# Designing a minibinder against a fungal metallo-beta-lactamase domain protein

The target is a metallo-beta-lactamase domain-containing protein from Sordariomycetes.

Target sequence: MDYRRRCCSPSVSNENIYATAFACDHTVPCLGYVFSSVAQKLKPEYSSLPGHELKALREAGIEITVPQSTPFLAFLGDTTAETLAAEPDWLREEIPVVITECSFLYPEHRSQAIKTKHTSWSDLEKIIRKWPKTTFVLMHFSLRYKDKEVRQFFKEMIDPPKNIVIWVDGLDGEDDDDCD

Starting binder: MSKREKGVRKMARILGKALGNDDIDISVSLSEFKSNSDDFEEFEIEITIRHKKKPDSTITFRLYLRR

Folding the sequences together gives this model.
Amino acid sequence: MDYRRRCCSPSVSNENIYATAFACDHTVPCLGYVFSSVAQKLKPEYSSLPGHELKALREAGIEITVPQSTPFLAFLGDTTAETLAAEPDWLREEIPVVITECSFLYPEHRSQAIKTKHTSWSDLEKIIRKWPKTTFVLMHFSLRYKDKEVRQFFKEMIDPPKNIVIWVDGLDGEDDDDCD
Amino acid sequence: MSKREKGVRKMARILGKALGNDDIDISVSLSEFKSNSDDFEEFEIEITIRHKKKPDSTITFRLYLRR
Repeated sequence: MDYRRRCCSPSVSNENIYATAFACDHTVPCLGYVFSSVAQKLKPEYSSLPGHELKALREAGIEITVPQSTPFLAFLGDTTAETLAAEPDWLREEIPVVITECSFLYPEHRSQAIKTKHTSWSDLEKIIRKWPKTTFVLMHFSLRYKDKEVRQFFKEMIDPPKNIVIWVDGLDGEDDDDCD
Repeated sequence: MSKREKGVRKMARILGKALGNDDIDISVSLSEFKSNSDDFEEFEIEITIRHKKKPDSTITFRLYLRR
């Protein structure tokens, strides 16, 4: 059996980091997870008050802050590009990092991506270019491609997006020194 | 350092830089485990997300990979 398995088992208790599951567009039920941090933010009605007045309000038992969640990383399970193309709230909030599959590279393989409900580069590239402040970490390339073929595909690309990271090195540890 | 350890450290550094959040720490570790029946290697990549100021705020997830 020649496939990669992802296992997400987030568990958060008494924490200021939490995970939210979302459905990915795949042939079977498949989940992704968005991770968010929580901070206390001063309520707007108190934002202009000096610190001694804020202290007095707190000592009077008045709640002057609210929790604010900020998404910081999304991890997608197996999916078509439609999960991202739907522009989930965390993407529209310009989440810093998205980790997602890019199973198929070449346009002639796109029909197989559609058939198997995976992601092709041609569909993913449009999304990546639309959200330049988000870093997209690409992994789960089809095993039909050797790591060198994946690296060469992106190295030879004309005007590549600046906001991608190609994760093939973690599988075999190969690291060419950025040159050659 | 092995090529795989190099790749994992590089990825942890890239994720940390991309997050741009001083309160969130990401660590990545690699475990290789033995297989008695196959001609290929199986690996576990463990990603740990931790809030630096609230250490009880930790999430861990794992990827199982085959080569």

Every complex described here is a model, and every binding outcome is a prediction drawn from such models rather than a measurement.

## The binder's strands and helix tip

The first variant swaps isoleucine 24 to leucine in strand 1 and leucine 65 to alanine in strand 4, and is expected to be a weaker binder than the start. Position 24 loses its hold on target Ile17, while the small Ala65 meets target His140 instead of Leu171. The binder also shifts, so the loss cannot be pinned on either swap.

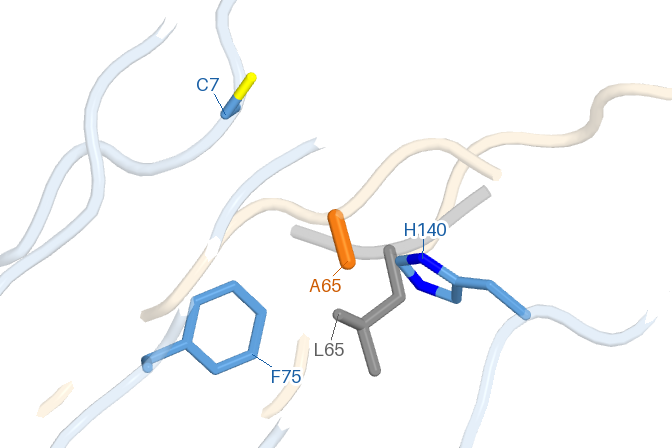
Leucine 65 to alanine near target Phe75 and His140, with the old binder overlaid on the new pose, the old side chain gray, the new one orange and target residues blue. Only one of the repeated predictions is pictured each time, with dashes for its possible hydrogen bonds; a bond that most other predictions lack is treated as absent in the text.

Changing lysine 3 to isoleucine in the helix and arginine 67 to tyrosine at the end of strand 4 is also disfavored by the calculation. Lys3 originally lies against target Gly173 and Glu174, and Arg67 forms a salt bridge with target Asp147. Removing positive charges near acidic residues may hurt, but the variant cannot be placed reliably enough to tell.

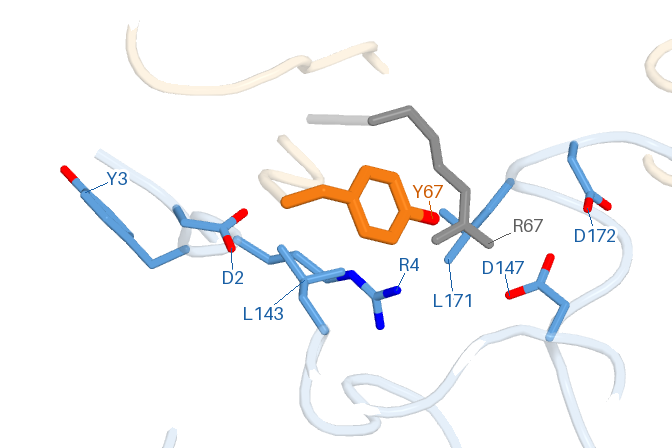
Arginine 67 to tyrosine, superimposed on the earlier pose, near target Leu143, Asp147 and Leu171.

With leucine 63 to phenylalanine in strand 4, the design is expected to be a stronger binder and becomes the running best. The ring keeps leucine's contacts with target Phe75 and Met139, gives up Arg6 and reaches Trp167. A broader aromatic side chain probably fills this hydrophobic patch more completely.

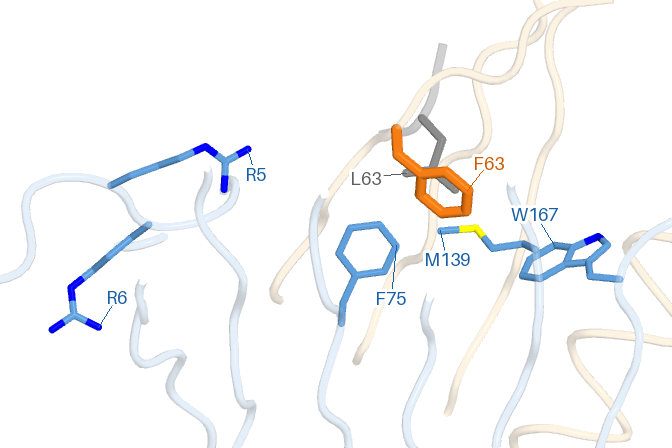
Leucine 63 to phenylalanine among target Phe75, Met139 and Trp167.

## Along the helix and the sheet

The calculation disfavors alanine 18 to leucine, so the running best stands. This helix position rests on target Thr135, and leucine adds Val97. However, binder Met11 loses target Val165 and other contacts lapse too, suggesting that the extra bulk disturbs the fit elsewhere.

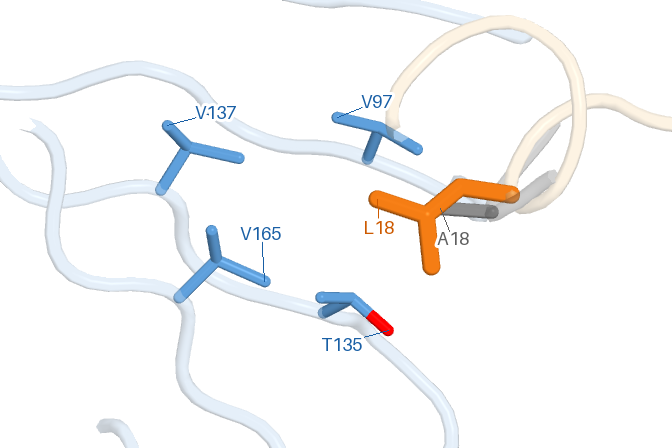
Alanine 18 to leucine beside target Val97 and Thr135.

Lysine 6 to arginine leaves predicted binding about the same and is not kept. The lysine only grazes target Asp175 from the helix, and arginine finds no lasting partner. Exchanging similar charges at the fringe seems to matter little.

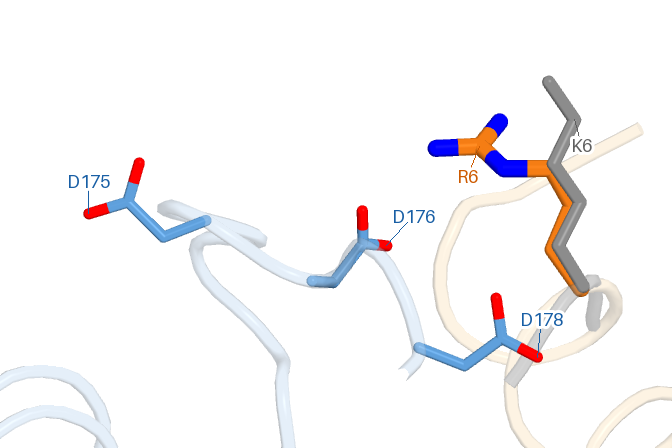
Lysine 6 to arginine near target Asp175, Asp176 and Asp178.

Next door, glycine 7 to serine is likewise neutral in the calculation and is set aside. Glycine brushes target Asp169, and serine also skims Trp167 and Gly170. There appears to be room for a small side chain, but it gains no firm contact.

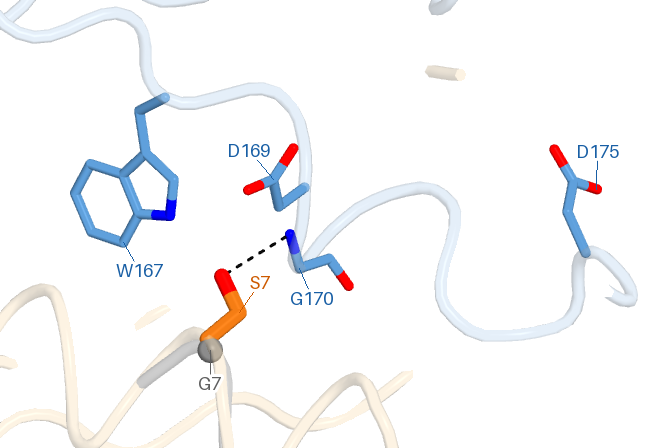
Glycine 7 to serine near target Trp167, Asp169 and Gly170.

A variant pairing serine 57 to aspartate, in a loop, with phenylalanine 61 to leucine, in strand 4, is expected to be a weaker binder. Leu61 retains target Phe75 but trades Phe35 for Arg6. Asp57, like the serine, makes only glancing contact with target Asn16 and Ile17. Either the smaller hydrophobic group or a new negative charge near target Glu15 could be responsible.

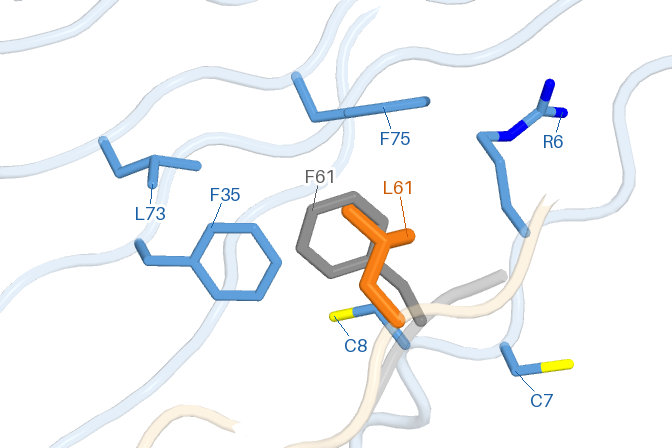
Phenylalanine 61 to leucine near target Arg6, Phe35 and Phe75.

Leucine 15 to phenylalanine is strongly disfavored by the calculation. From the helix, the leucine lightly touches target Val97, Ile99 and Val137, which might look like an invitation to add bulk. The variant yields no trustworthy pose, however, and one inference is that a rigid ring does not fit there.

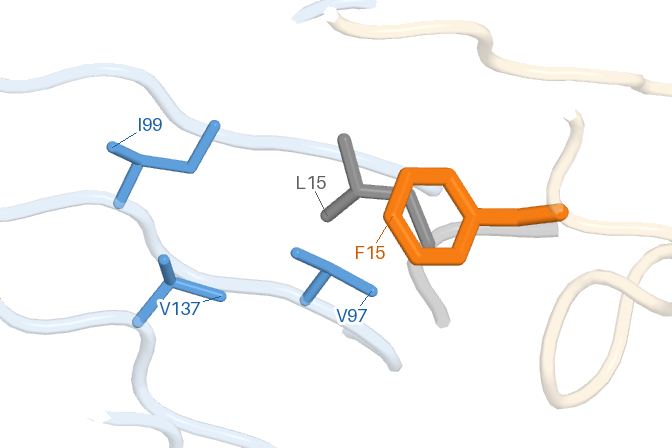
Leucine 15 to phenylalanine, overlaid on the earlier pose, facing target Val97, Ile99 and Val137.

The next variant combines lysine 3 to arginine, leucine 19 to valine and arginine 67 to alanine. It is expected to be a stronger binder, and all three swaps enter the running best. At opposite ends of the helix, Arg3 has only light contact with target Leu171 and Gly173, while Val19 keeps leucine's partners, target Phe72 and Val97. Ala67 gives up the salt bridge to target Asp147 and settles against Asp169, and binder Phe40 gains target Leu143. These contacts do not clearly explain the gain, but the bridge is evidently dispensable here.

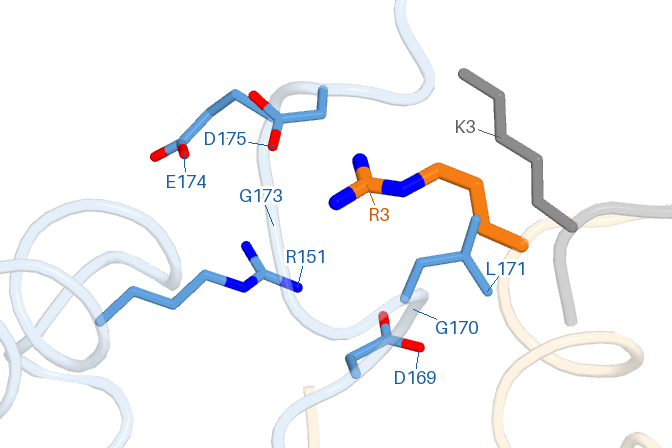
Lysine 3 to arginine near target Asp169, Leu171 and Gly173.

Two helix swaps together, lysine 6 to tyrosine and alanine 18 to tyrosine, give what is expected to be a much weaker binder. Position 6 has no stable target contact before or after, whereas position 18 loses target Thr135 as the binder moves. Given the earlier leucine result, bulk at 18 is the likelier cause, though this variant does not isolate it.

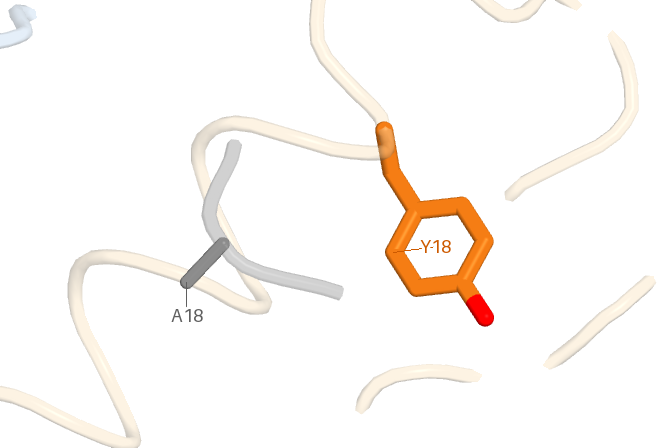
Alanine 18 to tyrosine, with the old binder overlaid on the new pose and no target residue close enough to draw.

## Around the target's His140 and Trp167

Swapping isoleucine 24 to phenylalanine, tyrosine 64 to glutamate and leucine 65 to asparagine is heavily disfavored by the calculation. Phe24 keeps target Ile17 but exchanges Phe72 for Ser37. Glu64 lies against target Arg5 and lacks tyrosine's backbone hydrogen bond to His140. Asn65 bonds to that histidine instead, abandoning leucine's contact with target Trp167. The pose moves and binder Phe61 leaves target Phe75, so the new contacts apparently fail to repay the lost hydrophobic packing.

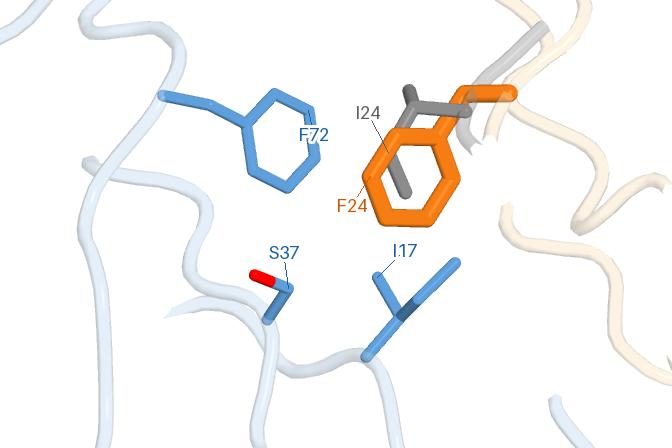
Isoleucine 24 to phenylalanine near target Ile17, Ser37 and Phe72.

Tyrosine 64 to proline with leucine 65 to phenylalanine is favored by the calculation, and both swaps join the running best. Pro64 preserves the backbone hydrogen bond to target His140, which needs no tyrosine ring. Phe65 stays on target Trp167 and extends to Val168. Wider hydrophobic coverage or a stiffer backbone could explain the gain, and the two cannot be separated.

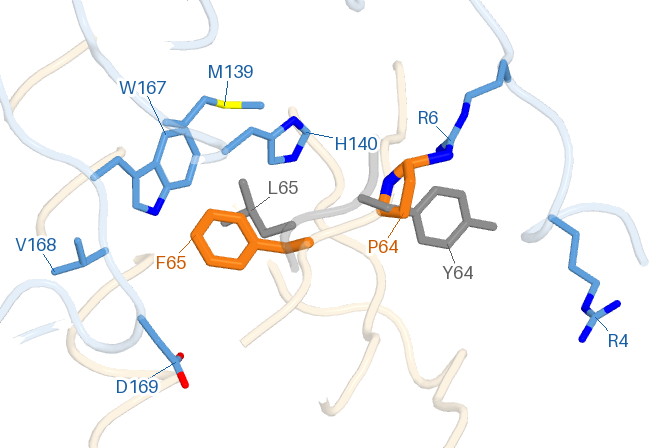
Tyrosine 64 to proline and leucine 65 to phenylalanine near target His140, Trp167 and Val168.

Phenylalanine 61 to leucine, now on its own, makes essentially no difference to predicted binding, so Phe61 stays. Both side chains contact target Phe35 and Phe75, suggesting that hydrophobicity matters more here than aromaticity. This casts suspicion on Asp57 in the earlier pair, although the surrounding design has since changed.

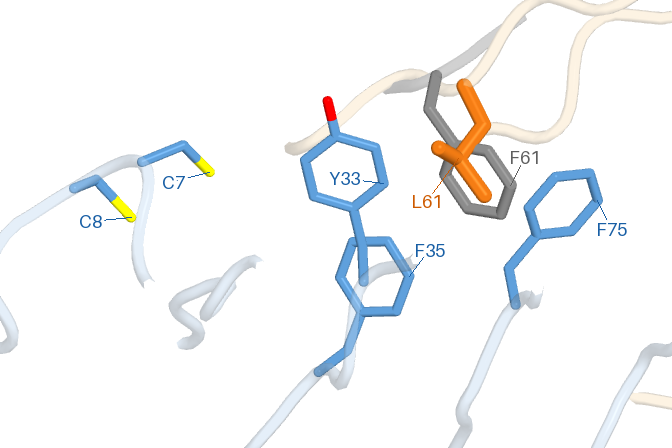
Phenylalanine 61 to leucine beside target Phe35 and Phe75.

## The target's Ile17 and Asp169

Glycine 7 to serine together with histidine 51 to aspartate, in strand 3, is expected to give a weaker binder. Ser7 again only skims the target around Asp169. Asp51 gains a hydrogen bond to target Asn16 but drops histidine's contact with Ile17, which binder Ile24 also loses. Since the serine was neutral earlier, uncovering Ile17 is the more plausible cost.

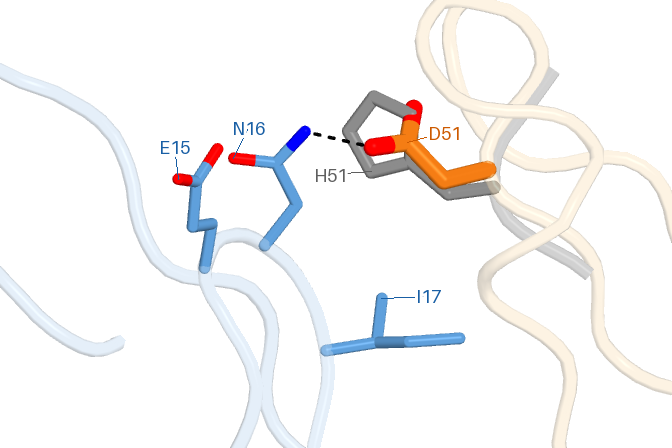
Histidine 51 to aspartate near target Glu15, Asn16 and Ile17.

The calculation also disfavors glycine 7 to asparagine combined with valine 28 to serine and phenylalanine 65 to glutamate. Asn7 adds a hydrogen bond to the backbone of target Val168. However, both Ser28, in strand 1, and Glu65 lose their predecessors' contact with target Trp167, and the pose shifts. The glutamate also sits near target Asp169, so charge repulsion may compound the lost packing.

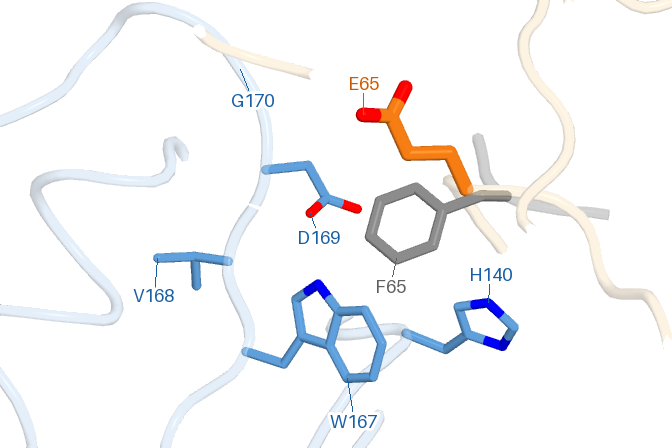
Phenylalanine 65 to glutamate near target Trp167, Val168 and Asp169.

A variant with arginine 4 to phenylalanine, isoleucine 47 to methionine and threonine 58 to lysine is expected to be a weaker binder and is not kept. In the helix, Phe4 still touches target Asp169 but cannot form arginine's salt bridge. Met47 grazes target Ile99 and Trp167 as isoleucine does, and position 58, previously without a steady partner, gains a backbone hydrogen bond to target Ser13. The lost bridge is a reasonable suspect, though binder Ile45 also slips off target Trp167.

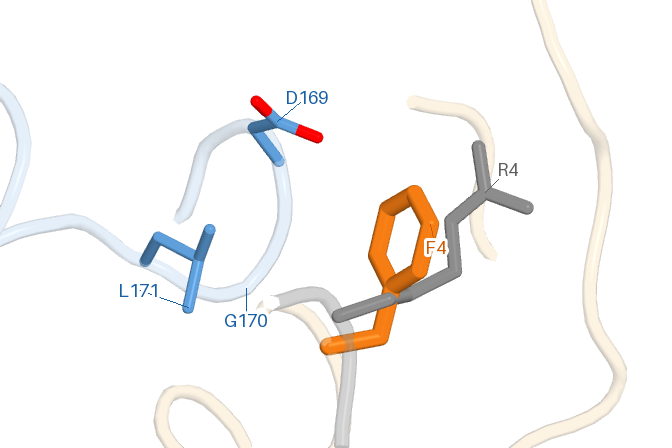
Arginine 4 to phenylalanine near target Asp169, Gly170 and Leu171.

## What this target asks of a binder

The best design overall carries Arg3, Val19, Phe63, Pro64, Phe65 and Ala67. It is expected to be a much stronger binder than the start, and its interface is modeled with confidence.

Final binder: MSRREKGVRKMARILGKAVGNDDIDISVSLSEFKSNSDDFEEFEIEITIRHKKKPDSTITFRFPFRA

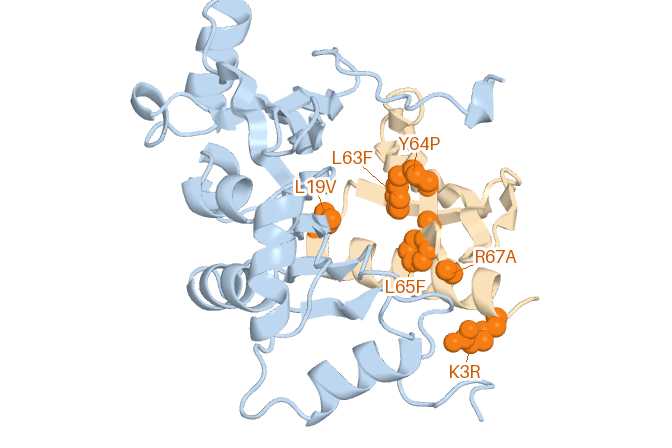
The whole final complex, with the target pale blue, the binder pale orange and side chains that differ from the start as orange spheres.

The predictions favor broad hydrophobic coverage of the target's strands. Binder Met11, Val28, Ile45, Phe63 and Phe65 surround target Trp167, and phenylalanine at 63 is the one gain traced to a single swap. Binder Ile59 and either phenylalanine or leucine at 61 cover target Phe35, while Ile24, Ile49 and His51 cover target Ile17. On the helix, modest side chains suit the models: Leu15, Ala18 and Val19.

At the edges, the favored design uses Arg3 and Arg4 for salt bridges to target Asp177 and Asp169, and the backbone at 64 for a hydrogen bond to target His140. The predictions argue against added bulk at binder positions 15 and 18. Less certainly, because those swaps came in groups, they discourage small or polar residues at 28 and 65 and acidic ones at 51 and 57.